A phenylalanine at the end of a helix is the landmark of this site on a DUF2132 domain-containing protein. Beside it lie a short, histidine-bearing loop and a helical surface that mixes leucines, threonines and lysines. The binder is an antibody Fv. Everything said here about structures and binding comes from computational prediction, not measurement.

Target: MHHDPLHGVKLAEILTLLEKTLGWKTMGETLNINCFINHPRLKSSLTFLRKTPWARTKVEILYLKTFHAHHPATKKLVRNLIEQKKNNTPQKAPEADTFNWPNLKNK

Starting Fv: VH: QVQLVQSGAEVKKPGASVKVSCKASGYDFIYSHMHWVRQAPGQRLEWMGDIVVITGSAGYNQKFKGRVTITRDTSASTAYMELSSLRSEDTAVYYCARFKNFVLASWGQGTLVTVSS VL: DIVMTQSPLSLPVTPGEPASISCRSRQSLQEDDGITKLAWYLQKPGQSPQLLIYKASDRASGVPDRFSGSGSGTDFTLKISRVEAEDVGVYYCFQFKSPPLTFGGGTKLEIK

Computed backbone of the complex, before any changes:
Amino acid sequence: MHHDPLHGVKLAEILTLLEKTLGWKTMGETLNINCFINHPRLKSSLTFLRKTPWARTKVEILYLKTFHAHHPATKKLVRNLIEQKKNNTPQKAPEADTFNWPNLKNK
Amino acid sequence: QVQLVQSGAEVKKPGASVKVSCKASGYDFIYSHMHWVRQAPGQRLEWMGDIVVITGSAGYNQKFKGRVTITRDTSASTAYMELSSLRSEDTAVYYCARFKNFVLASWGQGTLVTVSS
Amino acid sequence: DIVMTQSPLSLPVTPGEPASISCRSRQSLQEDDGITKLAWYLQKPGQSPQLLIYKASDRASGVPDRFSGSGSGTDFTLKISRVEAEDVGVYYCFQFKSPPLTFGGGTKLEIK
């Protein structure tokens, strides 16, 4: 089985690496997540993400695109995570333009 | 202040390899990505590839068909680009550039590599 | 590959006069977040490229107000309101939307 770059990676580690690489403001603006913009702190952000699956999924996608853009599994994992986020309906919407982001470094 | 200092000019024969170094200072090396860009005489800038410094994972412009290898040594705060099977058309100035905030913000001074018989 | 086309290739300008440089991409450089993945660089003679503009219109730190960027989608413009002698060099547009990352062919600005 091929290696999964999310396997064994804690959410706190993801958030810490993203913050050191992009900073809270860039994270909040890129992801449209207000708690990263308004007085952000690691603990409160973790609490929010654990309770908020759509936000956690956005953070996981950003992590994959930032640190694992070149990993062979990343494109499929990002696609699967996007699908999980949308999976509150019985049928997927017909072809959305949201799939233009196979490489997060370009955002 | 951010500085990227590259190794000196090289003269190589066709078929050889060259390895250019890029030593970084003034920022935390592992929390940025490093890119390599070249410029042949009179030509446009051409992207070669990049490395995610913290993981060591690199990506390449397919134009180079596996002739380019990008690596780093985190203990030395240094990135490397190696180009093998050199041809005369590989004569160029080779730049490293720090990727920060989605742009190539800081550039090394360039390394001239001349490939001649 | 996203082809980037610049015009003009050579731009002689009298000091104090405005200059305008065009860049076109074959594909839209705008992402779903509304951010345009275009930057402008200046390469002065004998120097490394330096960042002028990113996100199509945002000036990099320390870049004078006489430089401005505009455009969206596939059409972009760099303007210099009053050209000074130190502005001489080659200007490149650059897309960072998707690999391979690509530069325009360059516009050589020179004083006439």

Numbering runs sequentially along each chain. Binder residues are marked heavy or light, and all others belong to the target. Each variant is built on the baseline, the best design so far.

## Variant 1: light E31P

Q: Does light E31P make the association less stable?

A: No, predicted stability is about the same. Neither glutamate nor proline holds a steady target contact from this spot in CDR-L1. The pose shifts, but the baseline stays.

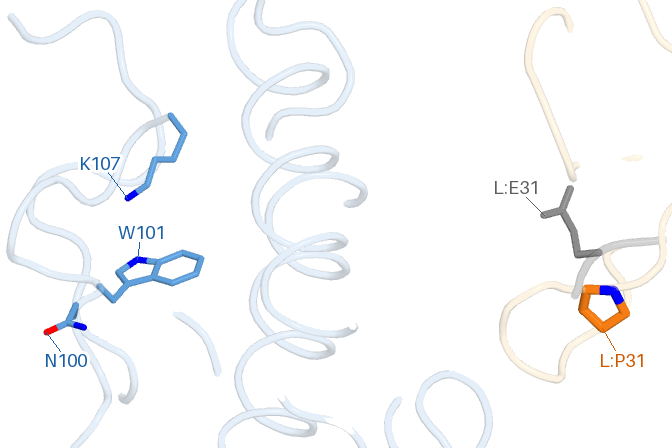
Light E31P with target N100, W101 and K107, showing the old side chain in gray, the new in orange and the target's residues in blue. Only one of the repeated predictions is pictured each time, with dashes for its possible hydrogen bonds; the text goes by what most predictions agree on, which may be fewer bonds.

## Variant 2: heavy D50Q, light P99Y

Q: Do heavy D50Q and light P99Y leave binding unchanged?

A: Yes, predicted binding is essentially unchanged. The glutamine keeps the aspartate's hydrogen bond to H70 and adds packing, while the tyrosine reaches A69 and H70. The pose shifts and heavy G59 loses its backbone hydrogen bond to H70, perhaps offsetting these additions. Neither substitution is kept.

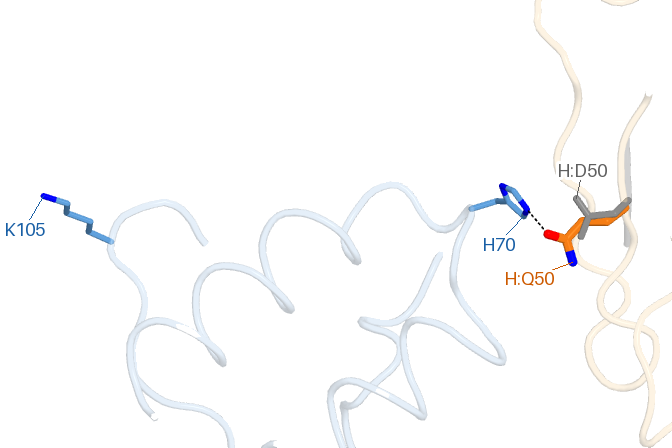
Heavy D50Q with target H70 and K105.

## Variant 3: heavy I54L, light K37T

Q: Gain, loss or no change from heavy I54L with light K37T?

A: A predicted loss. In a shifted pose, the CDR-H2 leucine still rests on F67 and also reaches L17. Light position 37 has no steady contact before or after. The contacts don't explain the drop, and the pair is discarded.

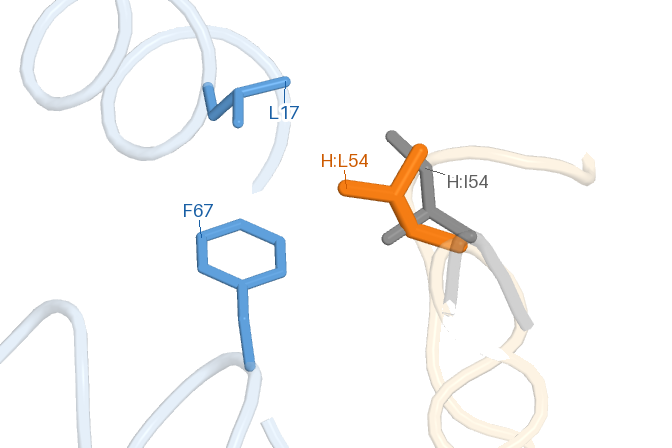
Heavy I54L with target L17 and F67.

## Variant 4: heavy Y31E, heavy H35Y

Q: Do heavy Y31E and heavy H35Y make the association less stable?

A: Yes, it is predicted to be far less stable. Heavy Y31 lies against K20 in the baseline, while heavy H35 has no steady target contact. The variant cannot be placed reliably, so lost aromatic packing and crowding within the antibody are only guesses. The baseline stands.

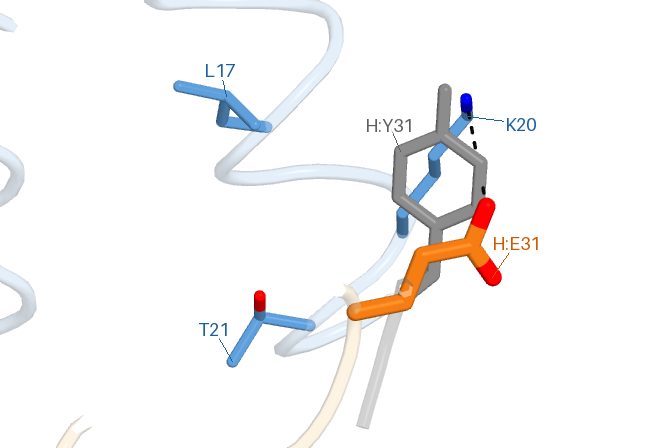
Heavy Y31E with target L17, K20 and T21.

## Variant 5: heavy T55F

Q: Does heavy T55F leave binding unchanged?

A: No, predicted binding goes up. The CDR-H2 threonine only grazes F67 and H68, whereas phenylalanine packs against both as the pose adjusts. Its larger, flat side chain probably suits these two aromatic neighbours. Heavy T55F joins the baseline.

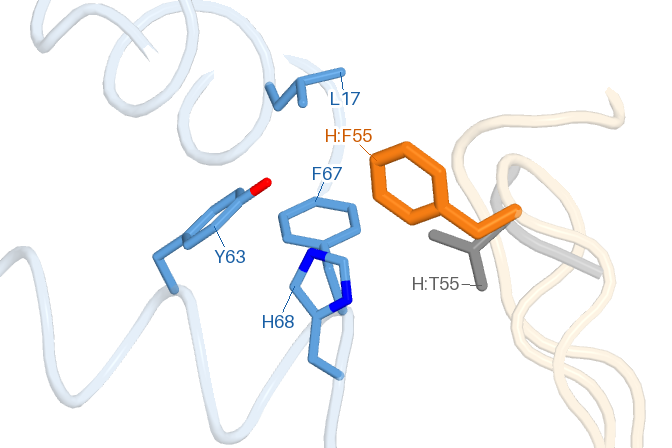
Heavy T55F with target L17, Y63, F67 and H68.

## Variant 6: light D32W

Q: Gain, loss or no change from light D32W?

A: No real change is predicted. The aspartate has no steady contact, while tryptophan spreads across L31, K58, I61, L62, K65 and I82. Heavy F102 also reaches L62, and light E31 forms a salt bridge with K65. Why all this contact brings no benefit is unclear, and the baseline stays.

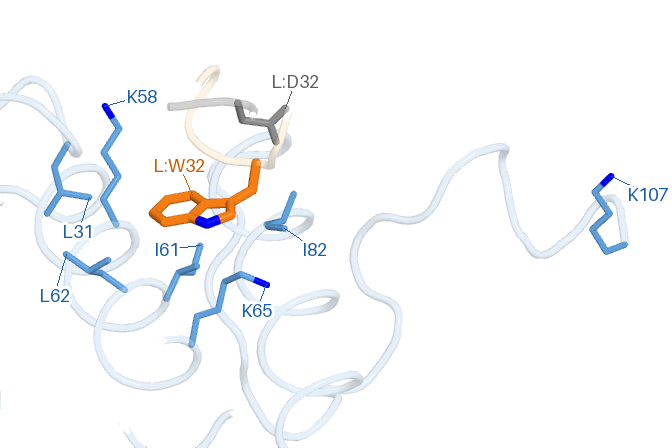
Light D32W with target L31, K58, I61, L62, K65 and I82.

## Variant 7: heavy H33N

Q: Does heavy H33N make the association less stable?

A: Yes, the modelled association weakens. The CDR-H1 histidine both packs against T66 and hydrogen-bonds to its backbone. Asparagine keeps only the hydrogen bond, which suggests that the ring's packing matters. Histidine stays.

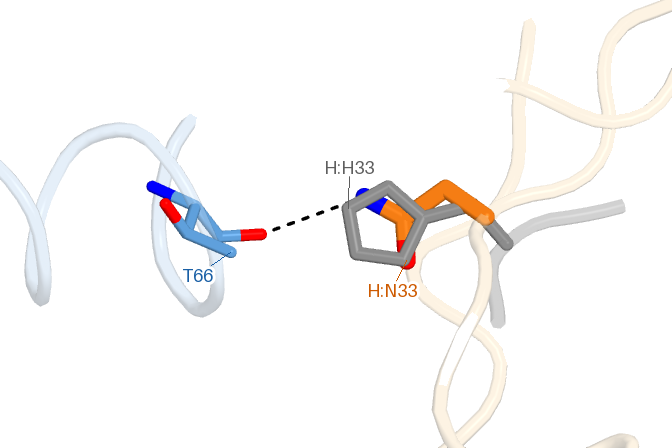
Heavy H33N with target T66.

## Variant 8: heavy D50L, heavy V52W

Q: Do heavy D50L and heavy V52W leave binding unchanged?

A: No, predicted binding falls sharply, and no trustworthy pose emerges. Leucine cannot reproduce the aspartate's hydrogen bond to H70, and tryptophan may be too large where valine meets F67. Either could be responsible, and both are dropped.

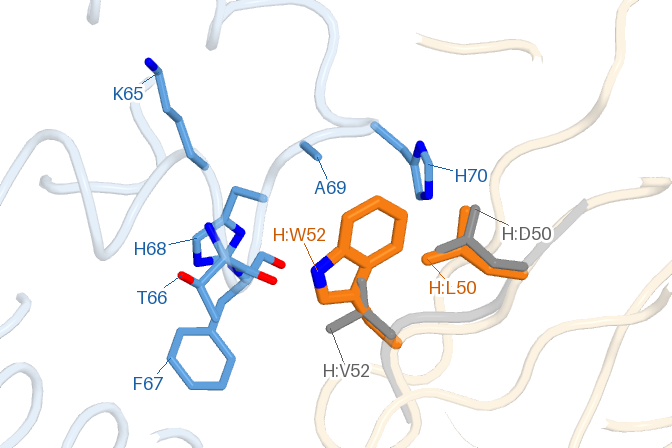
Heavy V52W and heavy D50L laid onto the earlier design's pose, with target K65 through H70.

## Variant 9: light D32W, light P99L

Q: Gain, loss or no change from light D32W with light P99L?

A: A predicted gain. Neither original residue has a steady contact. Now the tryptophan covers L31, K58, I61, L62 and K65, where aliphatic side chains and lysine stems offer a nonpolar surface, and the CDR-L3 leucine meets A69 and H70.

The pose shifts too. Heavy H33 gains F67, framework residue heavy W47 gains H70, and heavy I54 trades F67 for L17. Heavy G59 loses its bond to H70, and heavy F102 leaves T26.

Because light D32W alone is neutral, the leucine appears to make the difference, though it may need the tryptophan. Both enter the baseline.

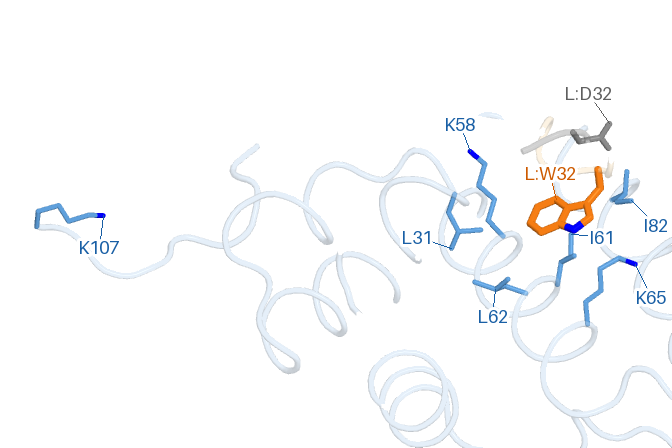
Light D32W with target L31, K58, I61, L62 and K65.

## Variant 10: heavy Y31P, light D33W

Q: Do heavy Y31P and light D33W make the association less stable?

A: No, computed stability is about the same. Proline preserves the tyrosine's packing against K20 and its backbone hydrogen bond to T21. Light position 33 extends its reach from T30 to L31, I61, L62 and K65, ground that light W32 already covers.

Meanwhile light W32 loses L31, heavy I54 loses L17, and heavy N101 loses its hydrogen bond to T26. Contact seems mostly redistributed, and neither substitution is kept.

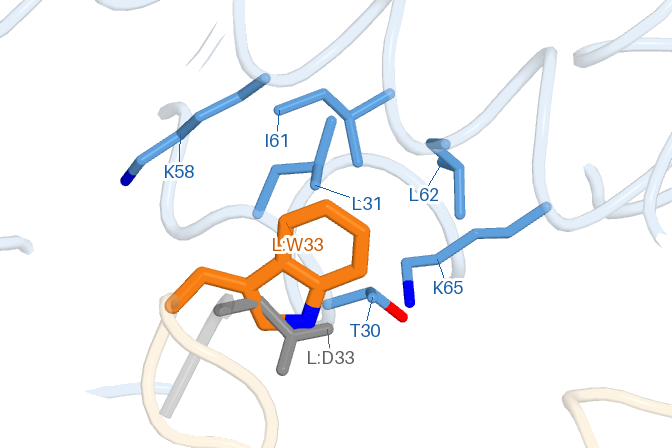
Light D33W, with the old binder laid onto the new pose, beside target T30, L31, I61, L62 and K65.

## Variant 11: heavy Y31D

Q: Does heavy Y31D leave binding unchanged?

A: No, predicted binding drops steeply. Aspartate still touches K20 but forms no salt bridge, and the backbone hydrogen bond to T21 disappears. The pose shifts, returning heavy F102 to T26. Since proline is tolerated in variant 10 and glutamate features in another large loss, negative charge is a likelier problem than the missing ring. Tyrosine stays.

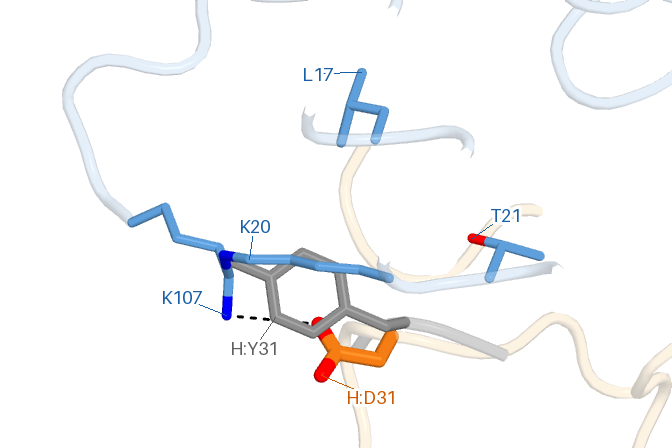
Heavy Y31D with target L17, K20 and T21.

## Variant 12: heavy F55L, heavy G59S

Q: Gain, loss or no change from heavy F55L with heavy G59S?

A: A large predicted loss. Leucine keeps F67 but gives up L17 and H68, and heavy I54 also loses L17. Serine presses on H70, which glycine only brushes, while H70 loses its packing with heavy W47 and its hydrogen bond to heavy D50. This variant cannot separate the two effects, and the baseline holds.

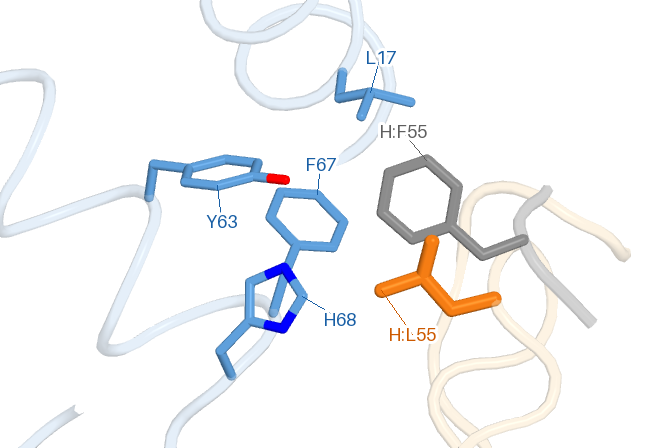
Heavy F55L with target L17, Y63, F67 and H68.

## Variant 13: light E31D

Q: Does light E31D make the association less stable?

A: No, it is predicted to become more stable. Glutamate packs against K65 and forms a salt bridge with it, whereas the shorter aspartate hardly reaches it. Heavy I54 also loses L17. These contacts don't account for the gain, but light E31D is carried forward.

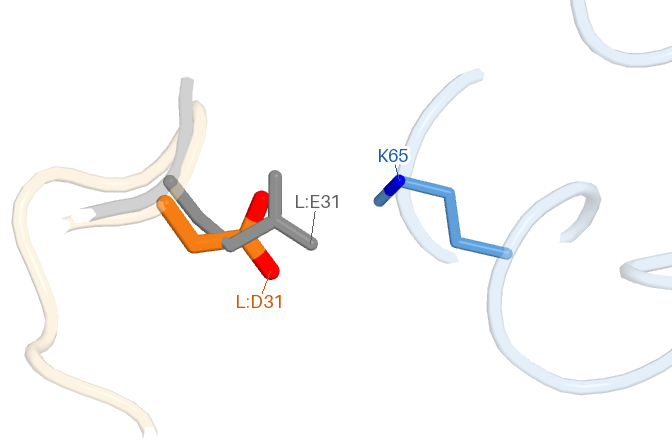
Light E31D with target K65.

## Variant 14: heavy H33N

Q: Does heavy H33N leave binding unchanged on this baseline?

A: No, predicted binding goes down. Asparagine again keeps the bond to the T66 backbone but loses the ring's packing, this time against F67. Heavy Y31 and heavy F99 lose contacts with T21, and heavy F55 leaves L17. New contacts from heavy I54, heavy K100 and heavy F102 apparently fail to compensate, so histidine stays.

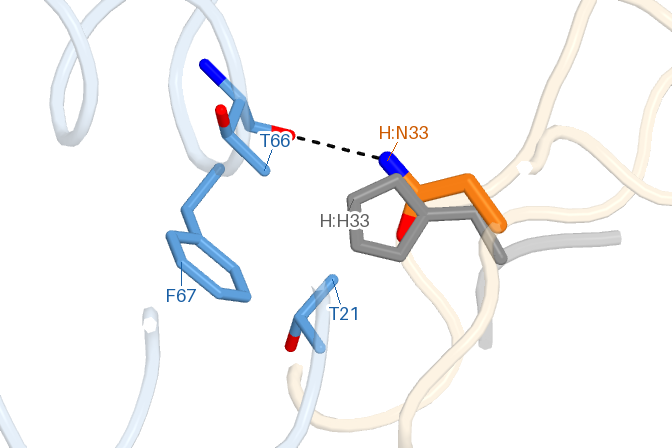
Heavy H33N with target T21, T66 and F67.

## Variant 15: heavy G59R

Q: Gain, loss or no change from heavy G59R?

A: A large predicted loss. Arginine lies against A69 and H70, where glycine makes only a glancing contact with H70. Heavy S57 gains H70, but heavy W47 loses it, as in the serine variant. Heavy H33 slips from F67 to T66, and heavy F55 loses L17. A side chain here probably crowds the arrangement around H70, and glycine is retained.

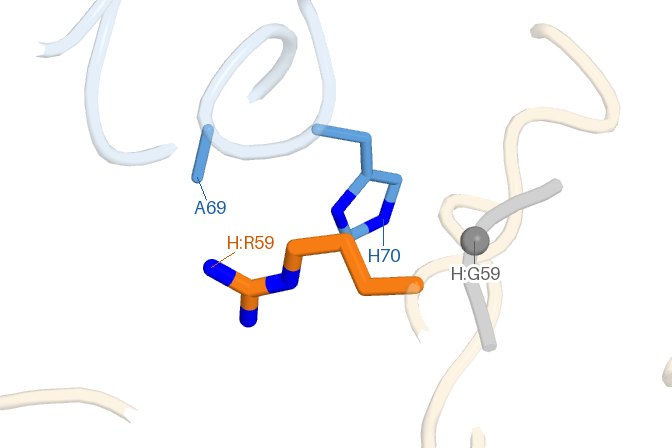
Heavy G59R with target A69 and H70.

## Variant 16: heavy F55N, light D33S

Q: Do heavy F55N and light D33S make the association less stable?

A: Yes, modelled stability falls. Asparagine exchanges packing against L17, F67 and H68 for a hydrogen bond to the F67 backbone, and serine loosens the contact with T30. Heavy Y31 also loses its bond to T21, and heavy W47 leaves H70. Reduced packing at either substituted position could explain the result. Neither change is kept.

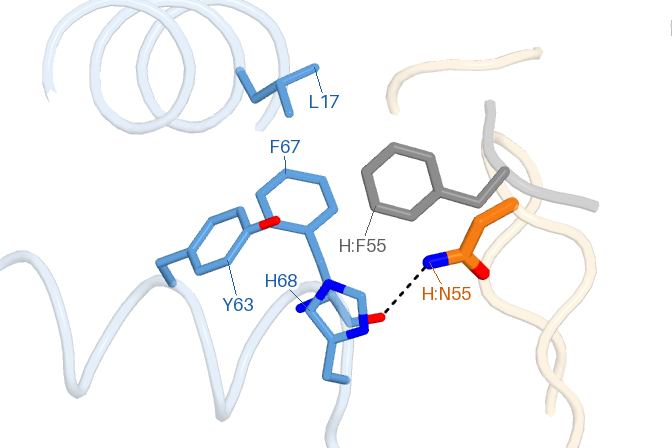
Heavy F55N with target L17, Y63, F67 and H68.

## Variant 17: heavy F55L

Q: Does heavy F55L alone leave binding unchanged?

A: Yes, predicted binding is about the same. Leucine loses L17 and only skims F67 and H68, but heavy I54 moves onto F67, perhaps compensating. This points to heavy G59S as the likelier cause of the loss in variant 12, although the baselines differ slightly. Phenylalanine stays.

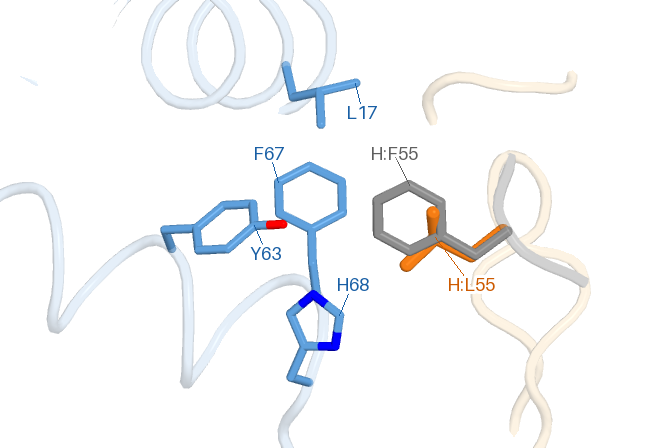
Heavy F55L with target L17, Y63, F67 and H68.

## Variant 18: light D31G

Q: Gain, loss or no change from light D31G?

A: A predicted loss. The faint contact with K65 vanishes, and the heavy chain's contacts rearrange: heavy Y31 and heavy F99 lose their hold on T21, and heavy H33 moves from F67 to T66. Glycine may make CDR-L1 too flexible, though the contacts don't establish that. Aspartate stays.

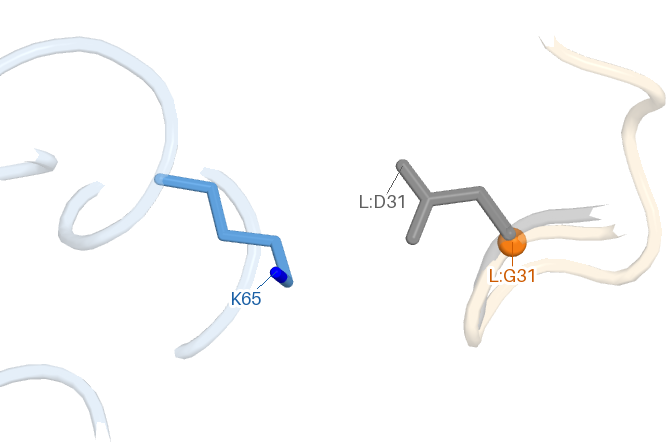
Light D31G with target K65.

## What the target wants

The best design is variant 13, which carries heavy T55F, light E31D, light D32W and light P99L. It is predicted to bind far better than the start, with a confidently modelled interface.

Final Fv: VH: QVQLVQSGAEVKKPGASVKVSCKASGYDFIYSHMHWVRQAPGQRLEWMGDIVVIFGSAGYNQKFKGRVTITRDTSASTAYMELSSLRSEDTAVYYCARFKNFVLASWGQGTLVTVSS VL: DIVMTQSPLSLPVTPGEPASISCRSRQSLQDWDGITKLAWYLQKPGQSPQLLIYKASDRASGVPDRFSGSGSGTDFTLKISRVEAEDVGVYYCFQFKSLPLTFGGGTKLEIK

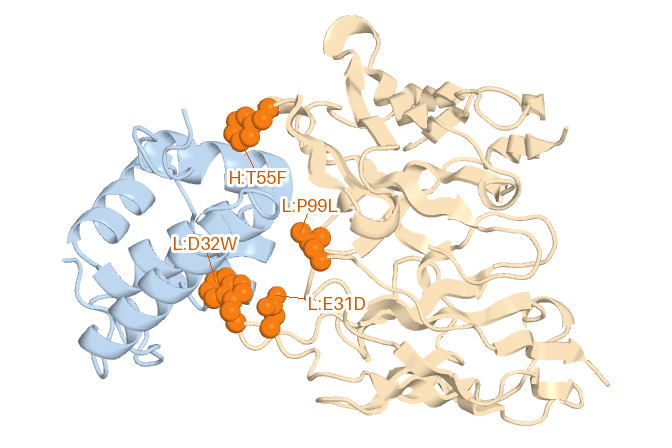
The final complex, with the target in pale blue, the binder in pale orange and the side chains that differ from the start as orange spheres.

Around F67, the predictions favor hydrophobic packing from heavy V52 and heavy F55, with leucine tolerated at the latter. Heavy H33 does better than asparagine, apparently because it combines a ring with a hydrogen bond to T66. Around H70, they favor a hydrogen-bonding side chain at heavy position 50, packing from heavy W47 and light L99, and the room left by heavy G59.

On the helical surface, heavy Y31 holds K20 and T21, while heavy F99, heavy N101 and heavy F102, never substituted here, together cover T21, L22, T26, L62 and T66. Light D33 and light I35 rest on T30. Light W32 fills the patch around I61 and L62, with a predicted gain only alongside light L99, and aspartate is preferred at light position 31.

The predictions argue against an acid at heavy position 31, a side chain at heavy position 59, and the pairing of heavy D50L with heavy V52W. They favor added packing at some positions, but more contact alone does not guarantee a better design.